The target was a serine aminopeptidase S33 domain-containing protein from Actinomycetota.

Target sequence: MRLVAPDPPQLGTLDGLSYALFSPASGPPRAGVIVLHGAGSAKESHFDFARELRANGLASVCFDQRGHGESEGDLGEGALEDVATIRSLLPEGPVGLRGSSMGGWLALAAASRVRANAVVAICPATSAGLLRGLRLRAFEFRADRPGLDRLLASHDLEVAARELGERLLLLHADGDETVPVEHSRALHAVAPGSRLIVTPGGHHRSVQHDPELQAFAARWLVKALLA

Starting binder sequence: MDAYFNDRAGRKEDKLRREITRAADQFAANLPKATEADIRAFQRWARDFFRKNPDFAREAARDKEALDRILEAALRGNRDVSFDRIRF

Structure prediction before any mutation:
Amino acid sequence: MRLVAPDPPQLGTLDGLSYALFSPASGPPRAGVIVLHGAGSAKESHFDFARELRANGLASVCFDQRGHGESEGDLGEGALEDVATIRSLLPEGPVGLRGSSMGGWLALAAASRVRANAVVAICPATSAGLLRGLRLRAFEFRADRPGLDRLLASHDLEVAARELGERLLLLHADGDETVPVEHSRALHAVAPGSRLIVTPGGHHRSVQHDPELQAFAARWLVKALLA
Amino acid sequence: MDAYFNDRAGRKEDKLRREITRAADQFAANLPKATEADIRAFQRWARDFFRKNPDFAREAARDKEALDRILEAALRGNRDVSFDRIRF
């Protein structure tokens, strides 16, 4: 009996950040994507999308943000530097960011720092919404609150969206009662070259795990990164 | 009055998804060395996991079925399978 090993991710730690690196089996990847989880989540929630990316020939890395999963430290002012650190695990060349909820906030906020060629933001949270959630103790993660508060207050996602323009894909469920769809509509309004897909009904997590939307986002990223 | 980030059910689903994903990936990584007893033990564990979490089992029904098929095939001696099709 012969075992055909599944192609598991390469697990590791970089600067205290626990990561999973997904590499295509069929030759060197031409581009890569950093996959960003939401508040209180961890890298494993996004292995489904990372596998979709790998099936499309893209490398990707899912990592645990500080205060989450197996990573060291508390989420704070250094969160965008952590995205830049993780970037080094991907091949030189074009890079994308894909994040949901708080991870969507991070994808937009970090885009300039890592010179992202494409961003997929799924039900991206606002600074105000995240600050409110922290005040209401709605999240389960370790935070350096003064540093995280400063980070959230110091970044304007509308500026990021405007700069990205057509390099931005926004996905949001109309029925999302956690992050109102109006936030994505507002980002799209200031970035008319961006693409906004609003699905009817659904909930906060329905888009990020929808196989058809995952396939669409992966193909969009292939086009944006390898065009 | 303000439901922003009031997502208790979604957070539970997320924790369950992470748990089954870690377990399946760890099992998949060890599959080349897995004995028949190891496969049966994981199959029992997975069955109990879904039985104890019926709402998640309904949400992940296709992936649960795919996992069941892979484990049954492995028990029959066919280990030429890929876990990439399982997307919890």

All structures and binding outcomes here were computational predictions, and none was measured experimentally.

The first mutant changed binder aspartate 14 to tyrosine, arginine 17 to lysine and glycine 77 to asparagine. On helix 1, Asp14 had hydrogen-bonded to target Ser41 and Ser45 and formed a salt bridge with Arg205, while Arg17 had hydrogen-bonded to target His209. Loop residue Gly77 had grazed target Met1. The mutant ranked far worse than the starting design, which remained the reference. No reliable binding pose emerged, so the loss could not be traced to any one mutation.

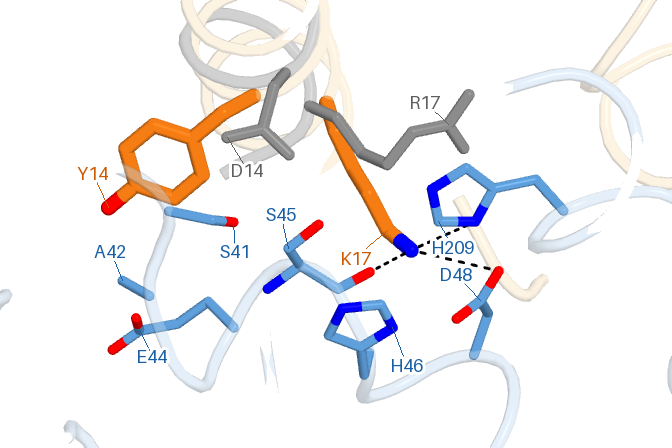
Aspartate 14 to tyrosine and arginine 17 to lysine near target Ser41, Ser45 and His209, with old side chains gray, new ones orange and target residues blue. Dashes in these pictures mark polar contacts in a single prediction; the description keeps to bonds found in a majority of the models.

Next, aspartate 14 to tryptophan alone replaced the binder's partner for target Ser41, Ser45 and Arg205. This ranked far worse and was dropped. Trp14 lay against target Ser41 and Ala42 and hydrogen-bonded to the Gly40 backbone, but the aspartate's polar contacts were gone. Together with the tyrosine mutant, this suggested that the site suited a small polar side chain better than a bulky ring.

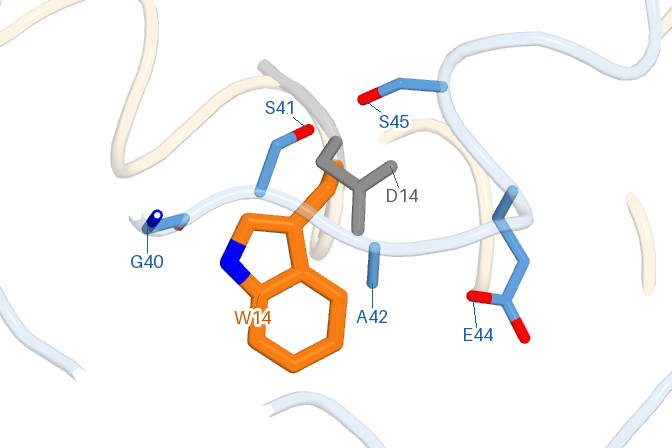
Aspartate 14 to tryptophan near target Gly40, Ser41 and Ala42, with the old binder overlaid on the new pose.

Arginine 11 to glutamine and alanine 24 to arginine, on helix 1, came with isoleucine 70 to alanine on helix 3. Arg11 had brushed target Ala138 and Arg205; the others had made no consistent contact. The combination ranked better and became the reference. Gln11 hydrogen-bonded to the target Ala138 backbone, Arg24 sat near the like-charged target Arg51, and Ala70 stayed off the interface. A neutral amide may have suited the neighborhood of target Arg205 better than a positive charge, though no mutation was tested alone.

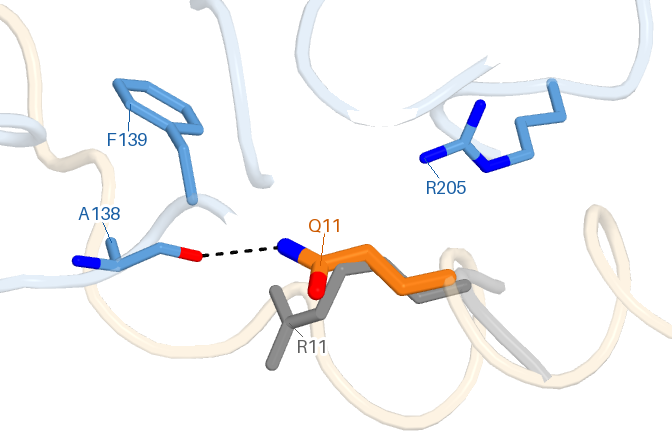
Arginine 11 to glutamine, with target Ala138, Phe139 and Arg205.

Asparagine 78 to phenylalanine altered a binder loop residue with no regular target partner. The ranking was essentially unchanged, and the reference stayed. Phe78 only skimmed target Met1, probably burying too little of its ring to matter.

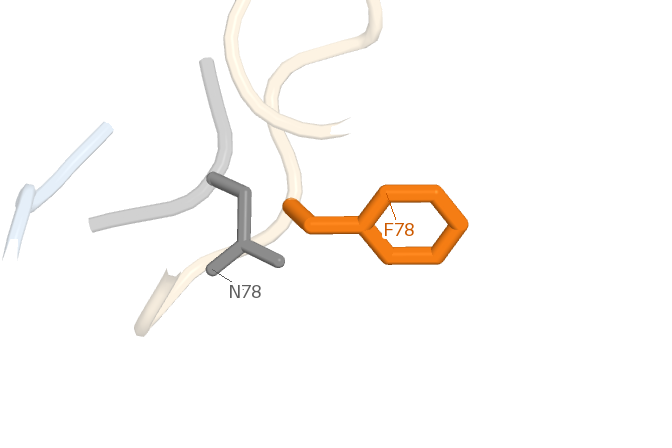
Asparagine 78 to phenylalanine, with no target residue close enough to draw.

Another mutant paired alanine 28 to leucine on helix 1 with alanine 74 to serine on helix 3. Ala28 had lightly touched target Pro6, and Ala74 had lacked a lasting contact. It ranked worse and was set aside. Leu28 now rested on target Pro6 and Ser74 on target Leu3, while binder Asp14 and Arg18 lost contacts with target Ser45. Those losses had also occurred in the neutral Phe78 mutant, so the contacts did not explain the decline.

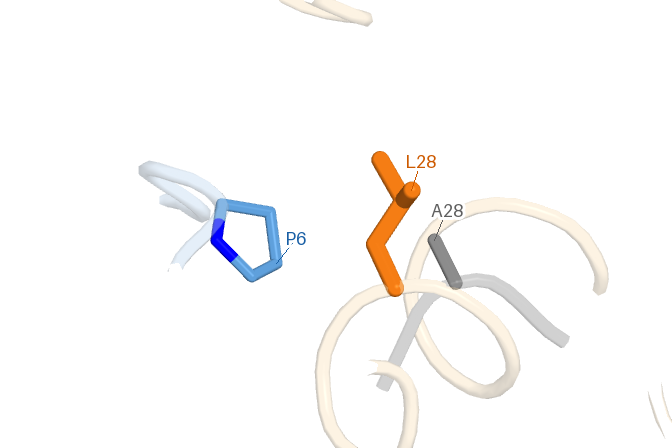
Alanine 28 to leucine beside target Pro6.

At the binder's N-terminus, methionine 1 to isoleucine replaced a residue in marginal contact with target Arg132. This mutant ranked level with the reference and was not kept. Ile1 made an equally faint contact with target Pro180, consistent with a terminus that contributed little.

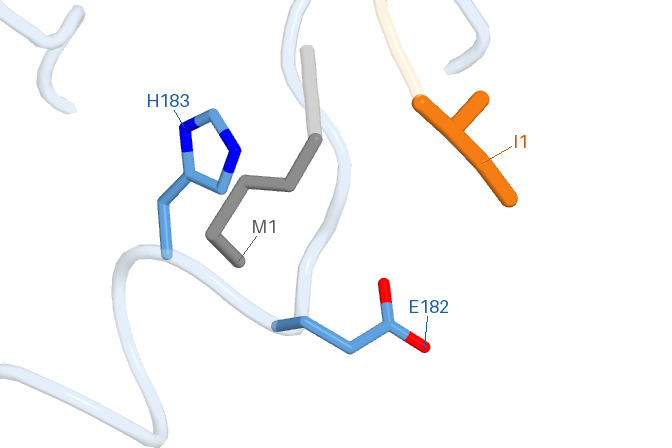
Methionine 1 to isoleucine, with target Glu182 and His183.

Near the other end, arginine 87 to alanine shortened a loop side chain that had lain against target Asp48 and Pro211 and hydrogen-bonded to Gln214. The ranking hardly moved, and Arg87 was retained. Ala87 had no persistent partner, suggesting that the arginine's contacts were dispensable.

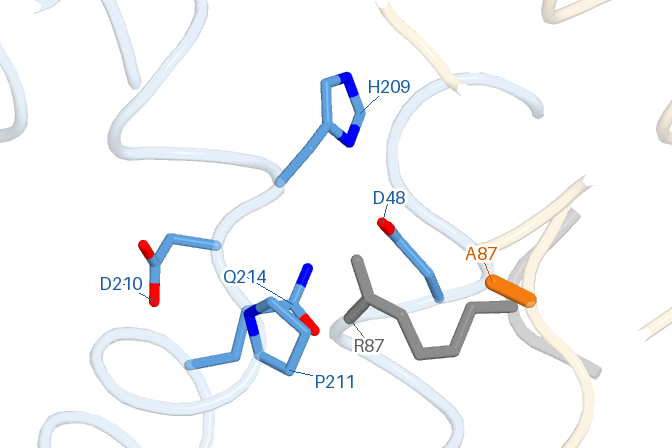
Arginine 87 to alanine, with target Asp48, Pro211 and Gln214.

Arginine 22 to leucine, leucine 31 to alanine and leucine 75 to valine were tried together. On helix 1, Arg22 had leaned on target Glu44 and formed a salt bridge with it, and Leu31 had grazed target Leu3 and Ala5. Leu75, on helix 3, had been off the interface. The mutant ranked about the same, leaving the reference in place. Leu22 still touched target Glu44, Ala31 settled against target Leu3, and Val75 found no partner. The salt bridge seemed nonessential, unless the other mutations compensated.

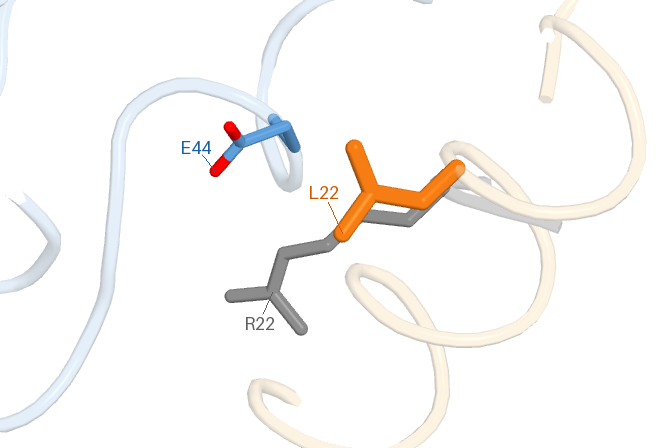
Arginine 22 to leucine beside target Glu44.

Arginine 22 to lysine then changed the same partner of target Glu44 on its own. Ranking neither better nor worse, it was not adopted. Lys22 lay against Glu44 without a salt bridge. Since arginine, leucine and lysine all offer an aliphatic stretch, simple packing may have been enough here.

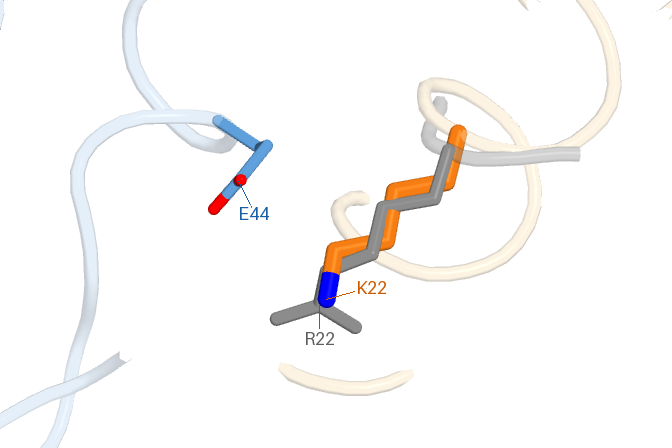
Arginine 22 to lysine beside target Glu44.

Alanine 46 to leucine on helix 2 and alanine 74 to glutamine on helix 3 replaced residues without stable target contacts. The pair ranked better and was carried forward as the reference. Gln74 packed against target Leu3, whereas Leu46 remained away from the target. Ser74 had also reached Leu3 in a mutant that ranked worse, so that contact alone was no explanation. The longer glutamine may have fitted better, or leucine may have firmed up the binder's fold; their effects were not separated.

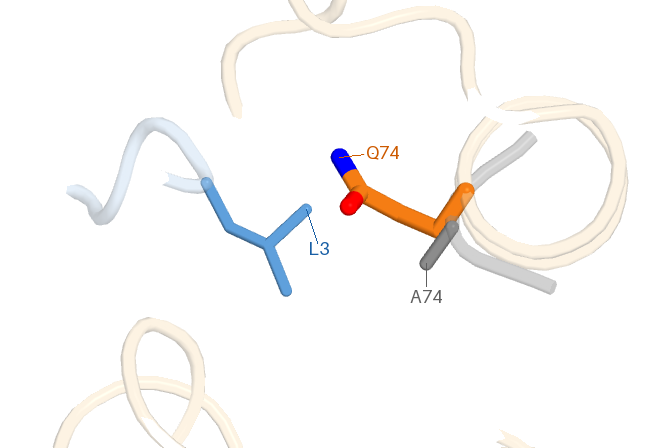
Alanine 74 to glutamine beside target Leu3.

In the binder's loops, aspartate 7 to serine was combined with arginine 79 to tyrosine. Binder Asp7 had touched target Thr178 and formed a salt bridge with Arg205, while Arg79 had lain along target Met1, Arg2 and Leu3. This mutant ranked far worse and was discarded. It could not be placed on the target with confidence. Removing the charge opposite target Arg205 was a plausible cause, but so was disturbing the contact with the target's N-terminus.

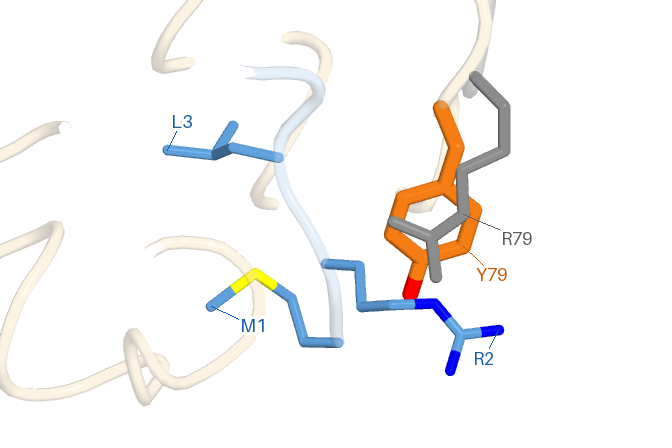
Arginine 79 to tyrosine, with target Met1, Arg2 and Leu3.

Glutamate 59 to glutamine neutralized a helix 3 residue that had rested on target His203 and hydrogen-bonded to it. There was no real change in rank, so the reference stood. Gln59 no longer held on to the histidine, which implied that this contact counted for little.

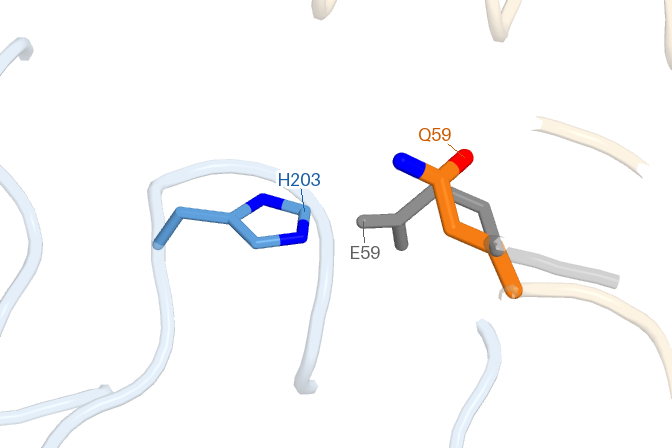
Glutamate 59 to glutamine near target His203.

Tyrosine 4 to glutamate put a charge in the binder's N-terminal loop. Tyr4 had hydrogen-bonded to target Ser101 and nestled among Gly129, Leu130, Phe139, Thr178 and Val179. The mutant ranked on a par with the reference and was not retained. Glu4 merely brushed target Arg132 and Ala138. Losing so much aromatic packing without penalty was hard to explain, although new contacts from binder Asp14 to target Ser45, and from binder Arg18 to target Ser41 and Ser45, may have offset it.

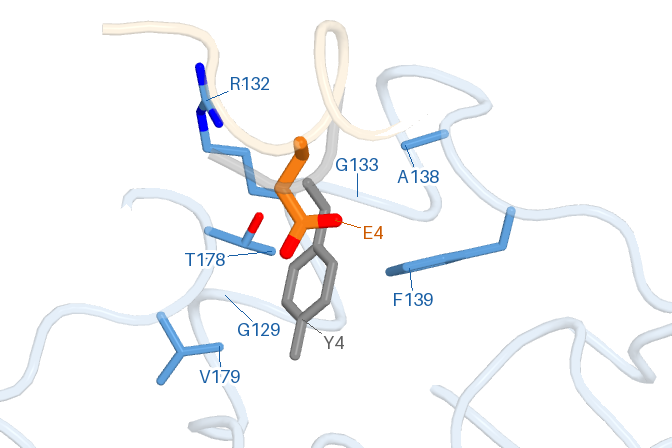
Tyrosine 4 to glutamate, with target Gly129, Arg132, Ala138, Phe139 and Val179.

Aspartate 2 to serine and aspartate 84 to valine removed negative charges from the binder's loops. Asp2 had hydrogen-bonded to target Thr126 and His183 and touched Gly129. Asp84 had sat against target Pro6, forming salt bridges with Arg51 and Arg54. The result ranked worse, so both aspartates stayed. Ser2 only grazed target Arg132, and Val84 scarcely reached target Asp7 and Arg51. Valine cannot pair with arginine's charge, which offered a likely reason, though the change at position 2 may have contributed.

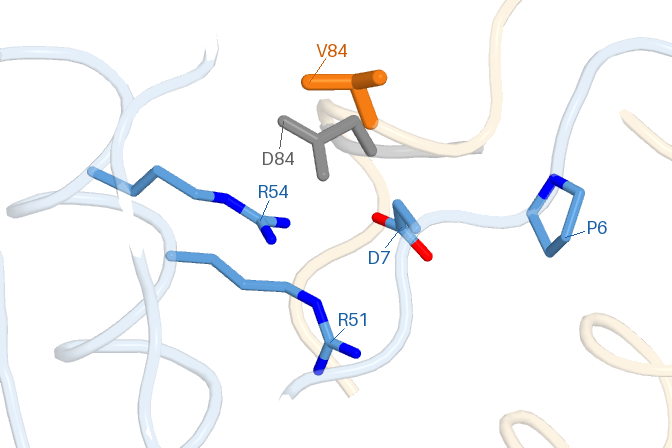
Aspartate 84 to valine, with target Pro6, Asp7, Arg51 and Arg54.

Aspartate 63 to glutamine changed a helix 3 residue that had no sustained contact with the target. It ranked better and became the reference. Gln63 also stayed off the interface, but the pose shifted. Binder Tyr4 gained a hydrogen bond to the target Thr126 backbone, and Asp14 regained its bond to target Ser45, while Gln11 lost one to the target Glu140 backbone. The benefit was presumably indirect, and the contacts did not reveal how it arose.

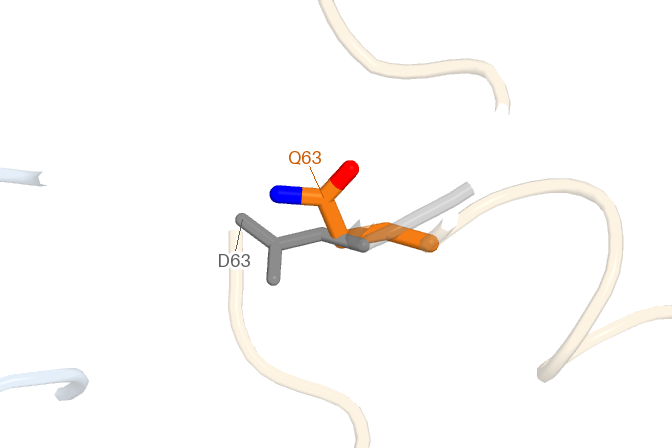
Aspartate 63 to glutamine, with no target residue within drawing range.

That mutant was the best overall and ranked far better than the start, with a confidently predicted interface. It carried Gln11, Arg24, Leu46, Gln63, Ala70 and Gln74 as its new residues.

Final binder sequence: MDAYFNDRAGQKEDKLRREITRARDQFAANLPKATEADIRAFQRWLRDFFRKNPDFAREAARQKEALDRALEAQLRGNRDVSFDRIRF

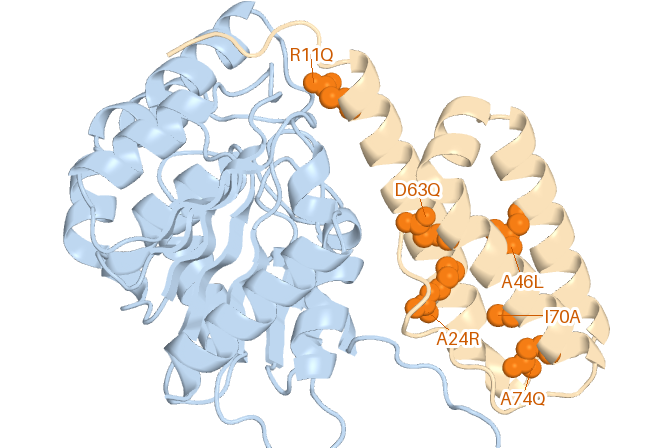
The final complex, with the target pale blue, the binder pale orange and side chains that differ from the start as orange spheres.

Overall, the predictions favored a largely polar helix 1 flanked by acidic loop residues. The clearest preference was for a small hydrogen-bonding side chain, aspartate, at binder position 14 facing target Ser41 and Ser45. Along the same helix in the final model, Gln11 bonded to the target Ala138 backbone and Arg17 lay on target His209. Binder Lys15 and Asp25 paired with target Glu140 and Arg51, respectively, and binder Arg18 and Thr21 added packing, although these four were never varied. In the loops, the predictions supported keeping binder Asp7 opposite target Arg205, Asp84 opposite target Arg51 and Arg54, and perhaps binder Asp2 and Arg79, all on the evidence of paired mutations.

Binder positions 4, 22, 59 and 87 tolerated the substitutions tried despite their modelled contacts, while a neutral glutamine at position 63 helped from outside the interface. The changes to avoid, by these predictions, were a bulky aromatic at position 14 and, less certainly, removal of the loop carboxylates that faced the target's arginines.